Single and paired mutations in a minibinder against a Betaproteobacteria Lcl C-terminal domain-containing protein

An exposed arginine on a target loop is the most distinctive residue of this site, because it offers a positive charge beside a largely greasy surface. The target is an Lcl C-terminal domain-containing protein from Betaproteobacteria, and the binder is a 71-residue minibinder. Structures and outcomes alike were computed, not measured, and every binding effect below is an estimate that only experiments could confirm.

Target sequence: MKASRYLFLLLLASAPVLAEQTCDTHTYPMSTPTERFTDNGDGTLTDNESGLMWMRCSLGQSWTGTSCSGSPNSYTWQAAQETAKVLNQHGGYANYTDWRMPHIPELAMIVERQCANPRINLVLFPATPASYFWTATGRRGKGMAAEGYLLSFGPEGAGHEQKEDLHYARLVRAGK

Starting binder sequence: MTELERDIEELQRAMKKLEEAQENGAPSSELNKLEIEVLTAIIAVFGKLTEETAQELRDHGMDPEDFNKPF

Predicted structure:
């Protein structure tokens, strides 16, 4: 009698435990309600309050038709701006060629104050990291021009970092 | 006074404090703190985006376009 036992181990791949966004939708109205925006159907949104048009994906991700795929890239302050310039010179995005890095007031307009981790409406801006994003707003003062201002969709809020540090970016344009 | 008006007054106060500290040659640690206060106030004002935000800023003597410039 052959006693051959092969134990078949089913490897149950447990999904990594990811920290989830939390939103308090009962205490205050949303600051970025979905009805404020027009979904242009091409990976862009028009903010009807500001007239700005936003890329839905972080720079380095790809619009899938419903979400943002891939990992966002991190950039130096200058590399993010150069990436927008190169994009515009090579046919643009969604048939527009005037994409740019937002200034700090512009990026502040898409913060969702009811949410944390990230502090953004993920229906509008899928797969946004809870991290610093560059602004086009530079720092003034002696020895400070090597720094730019940032806004984090994580707990950090606003900050300033060396322009040679690597952070995320999201592009915007003046609508219409 | 509305919440937007209160936030704009805080922004105005923070900007004046930073400007005075810069003019008086304040140390970098004080300037860094005051800059973060200004940035925090900018987020509070522009995070309440309404059709009236730009006009309310102008009523307080502030041009919304000036916040796109280095400071």

The arginine is target Arg139. In the starting model, binder Glu35 formed a salt bridge with it and binder Asn32 a hydrogen bond. Both sit on helix 2, whose Leu39, Ile42, Ile43 and Phe46 covered target Ile104, Pro105, Ala108, Met109, Tyr149, Leu151 and Ala158. The binder's C-terminal end ran past target His103 and Arg140. Each candidate below was built on the working design, which was replaced only when a candidate was predicted to be better.

1. The first candidate carried the mutation Asn68 to Asp, in helix 4 near the binder's C-terminus. It was predicted to weaken binding, so the starting design remained the working design. Asn68 had rested against target His103 and made a hydrogen bond to it through its own backbone. Asp68 had no reliably modelled position. The two side chains are similar in size, so the added negative charge may be what suited this spot poorly.

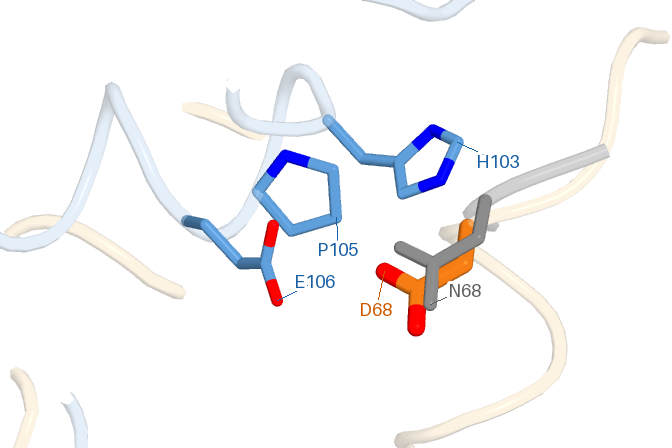
Close-up of Asn68 to Asp, with the old side chain in gray, the new one in orange and target residues His103, Pro105 and Glu106 in blue. Here and below, any dashes link polar atoms that lie close in one sampled model; only those that persist from model to model count as bonds in the text.

2. The next candidate replaced a neighbour in helix 4, Phe67 to Leu. The modelled interaction got stronger, and this became the working design. Phe67 had made only slight contact with target Ile104, Pro105 and Thr137, and Leu67 grazed just the first two. The clearer changes lay elsewhere: binder Phe46 now also packed against target Ala108, and the backbone of binder Gly47 gained a hydrogen bond to target Ser31. A smaller side chain at 67 may have let the rest of the interface settle closer, though the contacts do not prove it.

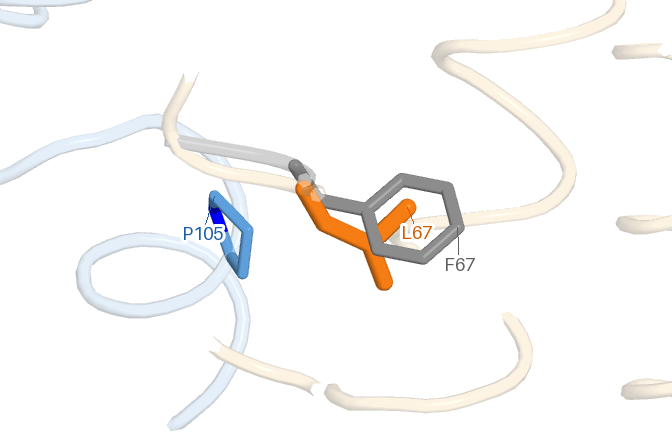
Close-up of Phe67 to Leu beside target residue Pro105.

3. Position 68 was changed again, this time Asn68 to Ser. The predicted effect was strongly negative, and the working design was kept. The contact and backbone hydrogen bond that Asn68 made with target His103 were no longer modelled with confidence. Serine is polar like asparagine but smaller, so it probably offered His103 less surface.

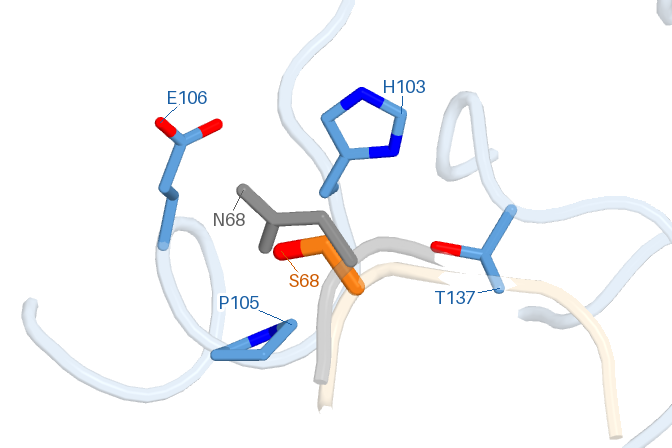
Close-up of Asn68 to Ser, with target residues His103, Pro105, Glu106 and Thr137.

4. Two mutations were combined here, Leu31 to Phe in helix 2 and Pro70 to Leu in the C-terminal loop. Together they were predicted to destabilize the complex by a large margin, and the working design did not change. Leu31 had packed on target Met144, and Pro70 on target Gly138 and Arg140. Neither replacement had a dependable modelled position, so both contacts became uncertain. The pair was not separated, and the loss cannot be assigned to one mutation.

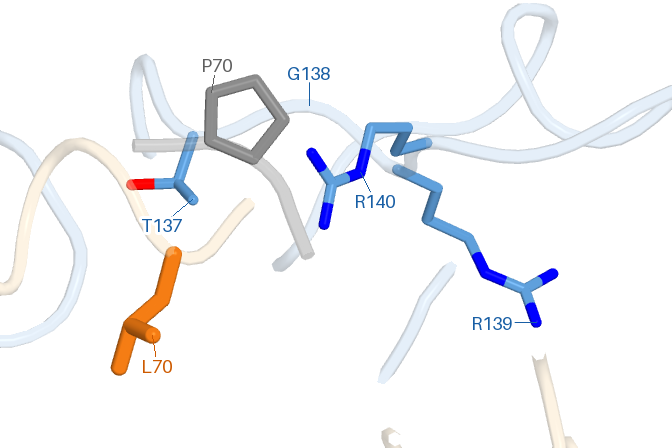
Close-up of Pro70 to Leu, laid onto the earlier design's pose, with target residues Thr137, Gly138, Arg139 and Arg140.

5. In the middle of helix 2, Leu39 was changed to Phe. Binding was predicted to weaken greatly, leaving the working design in place. Leu39 had packed on target Ile104, Tyr149 and Ala158. Phe39 kept all three and added target Leu150 and Leu151, while binder Ile36 gained contact with target Ala158 and His160. The contact list therefore does not explain the result. One possibility is that the bulkier ring was accommodated only at a cost that contacts do not show.

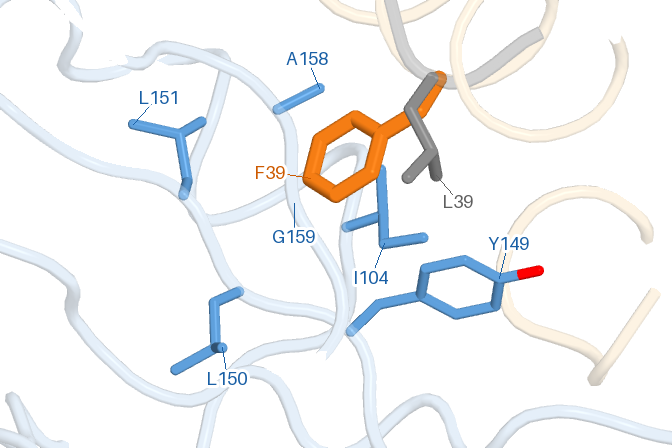
Close-up of Leu39 to Phe, with target residues Ile104, Tyr149, Leu150, Leu151, Ala158 and Gly159.

6. Near the end of the same helix, Phe46 was mutated to Leu. The modelled interaction became much weaker, and the candidate was set aside. Phe46 had covered target Pro105, Ala108 and Met109, whereas Leu46 could not be placed with confidence. The smaller, non-aromatic side chain probably filled this greasy patch less well.

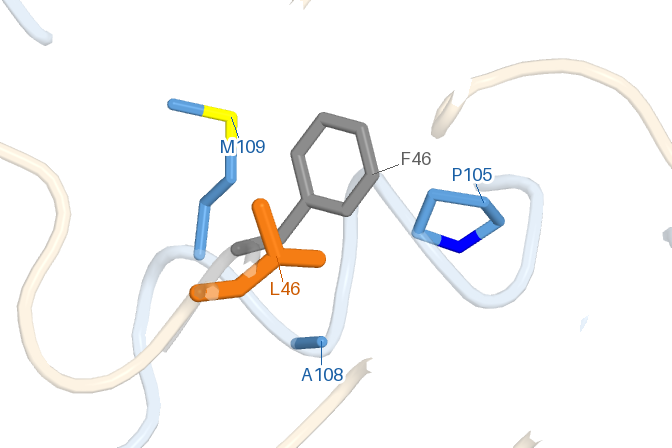
Close-up of Phe46 to Leu, with target residues Pro105, Ala108 and Met109.

7. This candidate paired two loop mutations, Thr50 to Tyr and Pro70 to Ser. The predicted effect was again strongly negative, and the working design stood. Thr50 had only brushed target Glu49, while Pro70 had packed on target Gly138 and Arg140. Both new side chains lacked a confident position. The loss of the proline contact is a plausible contributor, but the two mutations were not tested apart.

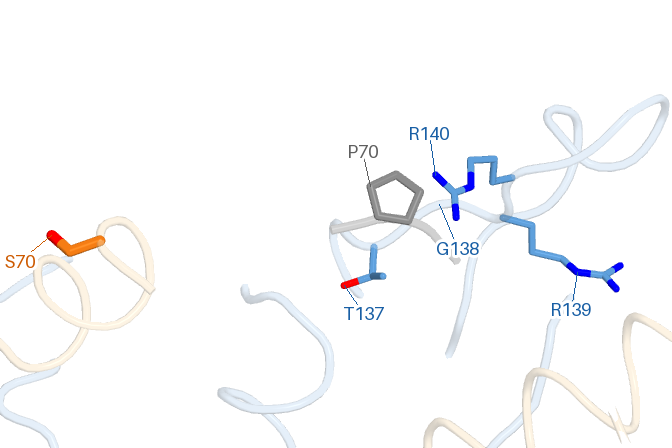
Close-up of Pro70 to Ser, laid onto the earlier design's pose, with target residues Thr137, Gly138, Arg139 and Arg140.

8. On helix 2, Ile36 was changed to Glu. This was predicted to strengthen binding, and the candidate became the working design. Ile36 had packed on target Gly159, while Glu36 held no steady contact with the target. Other binder residues gained: Asn32 formed a hydrogen bond to target His160, Leu39 reached Gly159 and Phe71 packed on Thr137. Those gains may have outweighed the one small contact given up.

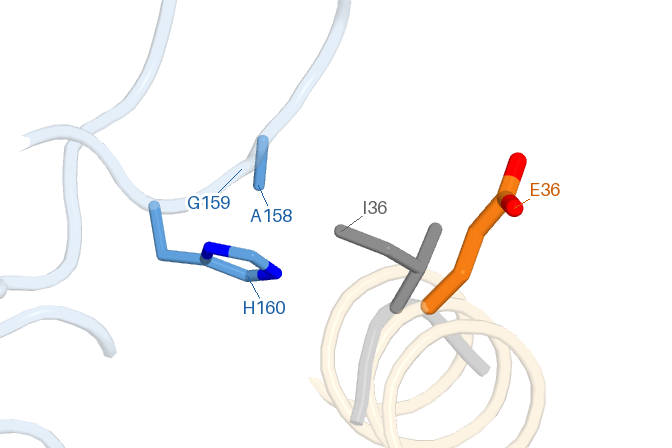
Close-up of Ile36 to Glu, with target residues Ala158, Gly159 and His160.

9. A third replacement at position 68 followed, Asn68 to Tyr. It was predicted to weaken binding severely and was not carried forward. Tyr68 kept the backbone hydrogen bond to target His103 and the packing there, and it added contacts with target Pro105 and Glu106, including a hydrogen bond to Glu106. More contacts thus came with a much poorer prediction, which the contacts alone do not explain. The large side chain may have been costly to fit.

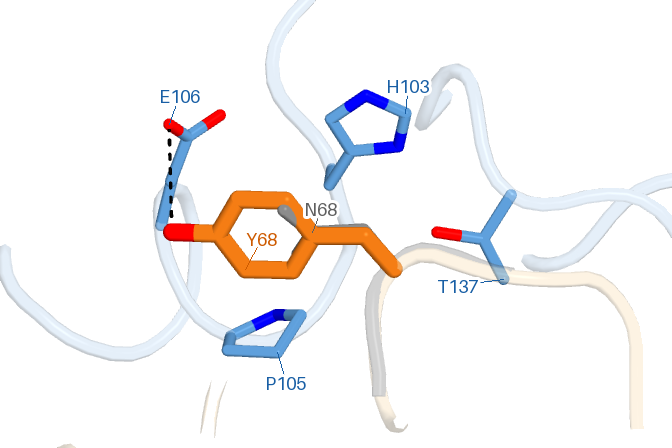
Close-up of Asn68 to Tyr, with target residues His103, Pro105, Glu106 and Thr137.

10. The binder's last residue was mutated next, Phe71 to Tyr. The complex was predicted to be much less stable, so the working design was retained. Tyr71 preserved the backbone hydrogen bonds to target Arg140 and Tyr149 and the packing on Tyr149. It lost the contact with target Thr137, and binder Asn32 lost its hydrogen bond to target His160. The tyrosine adds a polar hydroxyl to an otherwise similar ring, which may suit this contact less well.

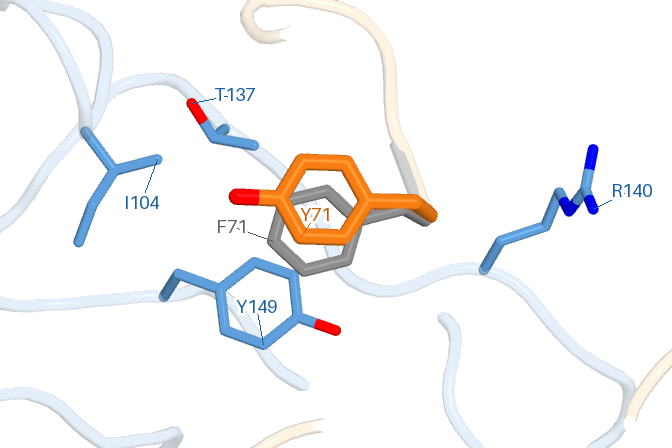
Close-up of Phe71 to Tyr, with target residues Ile104, Thr137, Arg140 and Tyr149.

11. Two mutations were made together, Glu36 back to Ile and Lys69 to Asp in the C-terminal loop. The predicted effect was positive, and this pair entered the working design. Ile36 packed on target Gly159 and His160, where Glu36 had held nothing steady. Lys69 had barely met target Thr137, whereas Asp69 formed a salt bridge with target Arg140. Binder Ile43 also gained target Ala108, and the backbone of Asn68 gained a hydrogen bond to target Thr137. In exchange, binder Gln22 and Asn32 lost hydrogen bonds to target Arg140 and His160, and Leu31 lost Met144. Opposite charges at Asp69 and Arg140 offer a plausible reason, but the pair alone does not show which mutation helped.

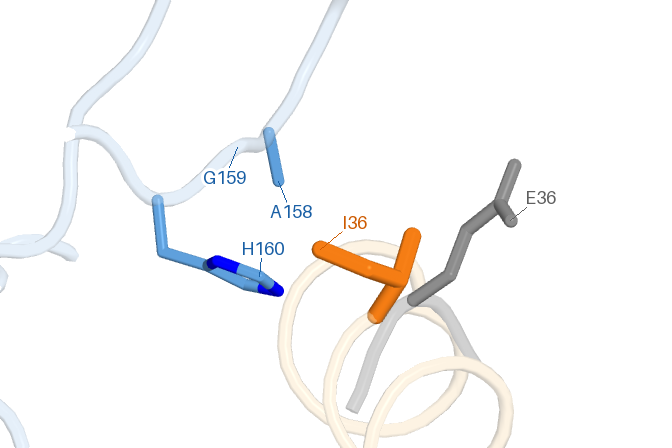
Close-up of Glu36 to Ile, with target residues Ala158, Gly159 and His160.

12. The new loop residue was then tested alone, Asp69 to Ile. Binding was predicted to weaken greatly, and Asp69 stayed in the working design. The salt bridge with target Arg140 was gone, and Ile69 had no well-defined position. An uncharged side chain cannot pair with arginine's positive charge, which probably accounts for much of the loss.

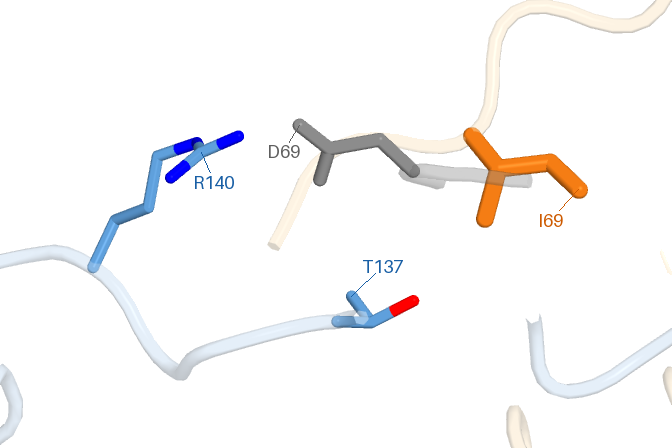
Close-up of Asp69 to Ile, laid onto the earlier design's pose, with target residues Thr137 and Arg140.

13. In the loop after helix 2, Leu49 was changed to Met. The modelled interaction got weaker, though less drastically than in several other candidates, and the mutation was dropped. Leu49 had packed on target Arg36, Glu49, Ser50 and Met109. Met49 kept the last three but lost Arg36. Methionine is the more flexible side chain, which may have made it a looser fit.

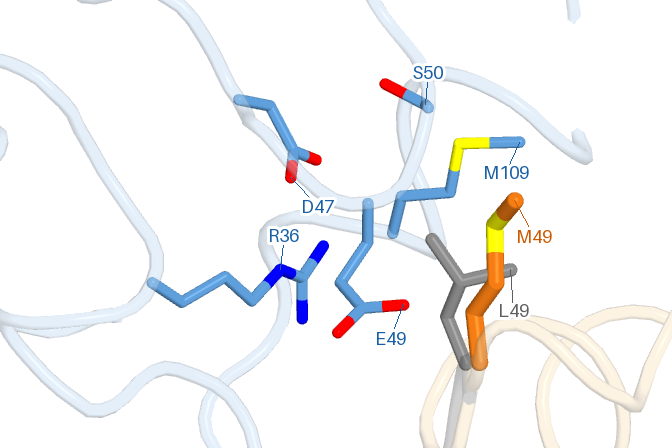
Close-up of Leu49 to Met, with target residues Arg36, Asp47, Glu49, Ser50 and Met109.

14. Two helix 2 mutations were combined, Glu35 to Asp and Ile42 to Leu. They were predicted to destabilize the complex strongly, and the working design was unchanged. Asp35 still made the salt bridge with target Arg139 and the hydrogen bond to Tyr149, and Leu42 added target Ile104 to Pro105. Binder Leu31 and Asn32 gained packing on target Met144 and His160, but the backbone hydrogen bond from binder Glu51 to target Glu49 disappeared. These contacts hardly account for so large a drop, and neither mutation can be blamed separately.

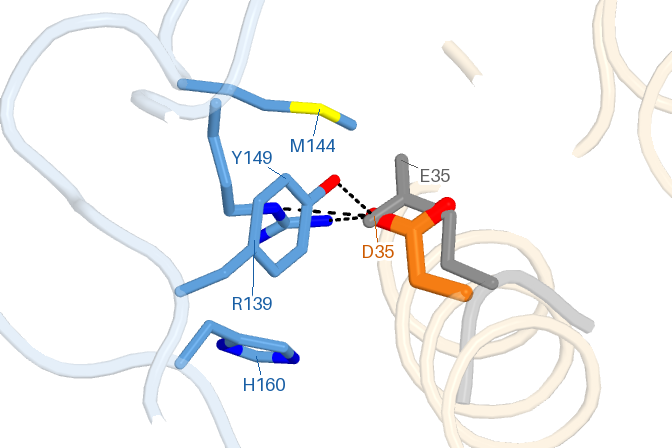
Close-up of Glu35 to Asp, with target residues Arg139, Met144, Tyr149 and His160.

15. The last candidate changed Ile42 to Phe. The predicted effect was strongly negative, and the working design was kept. Ile42 had packed on target Pro105, but Phe42 had no confidently modelled position. The larger aromatic ring was probably too bulky for the space Ile42 occupied.

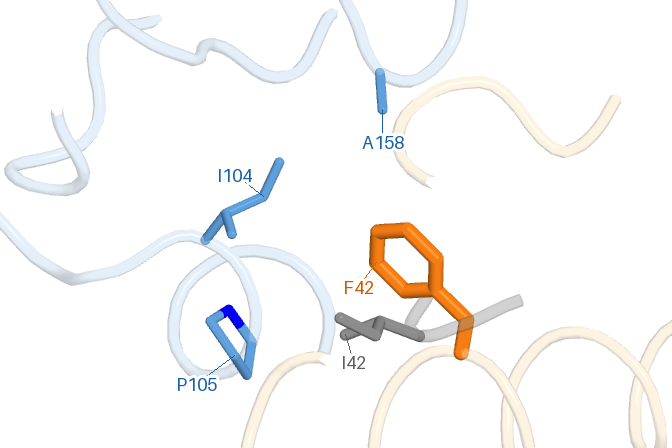
Close-up of Ile42 to Phe, with target residues Ile104, Pro105 and Ala158.

The best design overall was therefore the eleventh candidate. It differed from the start by Phe67 to Leu and Lys69 to Asp, with Ile36 restored, and was predicted to bind far better than the starting design.

Final binder sequence: MTELERDIEELQRAMKKLEEAQENGAPSSELNKLEIEVLTAIIAVFGKLTEETAQELRDHGMDPEDLNDPF

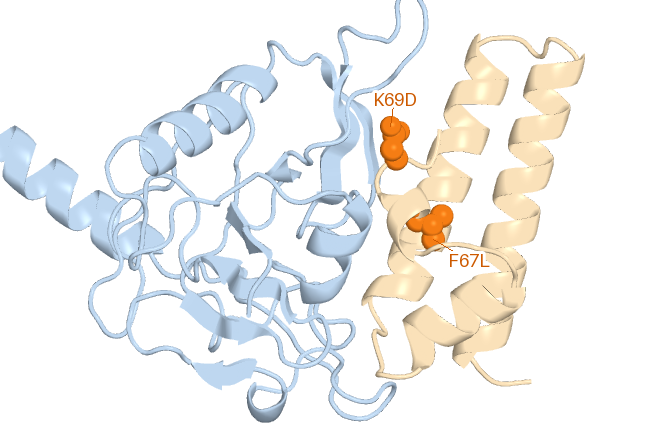
The whole final complex, with the target in pale blue, the binder in pale orange and the side chains that differ from the start as orange spheres.

The predictions favor a binder that answers this target's charges at its edges and covers its greasy centre with well-sized side chains. Glu35 pairs with target Arg139, and Asp69 with Arg140. Replacing Asp69 with isoleucine was strongly disfavored, while shortening Glu35 was tested only alongside another mutation. In the centre, Leu39 and Ile42 are best kept aliphatic, since phenylalanine was disfavored at both, whereas position 46 favors phenylalanine over leucine against Pro105 and Met109. Leu49 was preferred to methionine, and Phe71 to tyrosine. Asn68 appears to need its moderate size and neutral polarity, as aspartate, serine and tyrosine all did worse. Leucine was preferred at 67. Position 36 remains unsettled: glutamate helped in one setting, and isoleucine returned only together with Asp69. Pro70 is prudently kept, although its replacements were never tested alone. Above all, extra contacts should not be taken as proof of a better binder, as Phe39 and Tyr68 showed.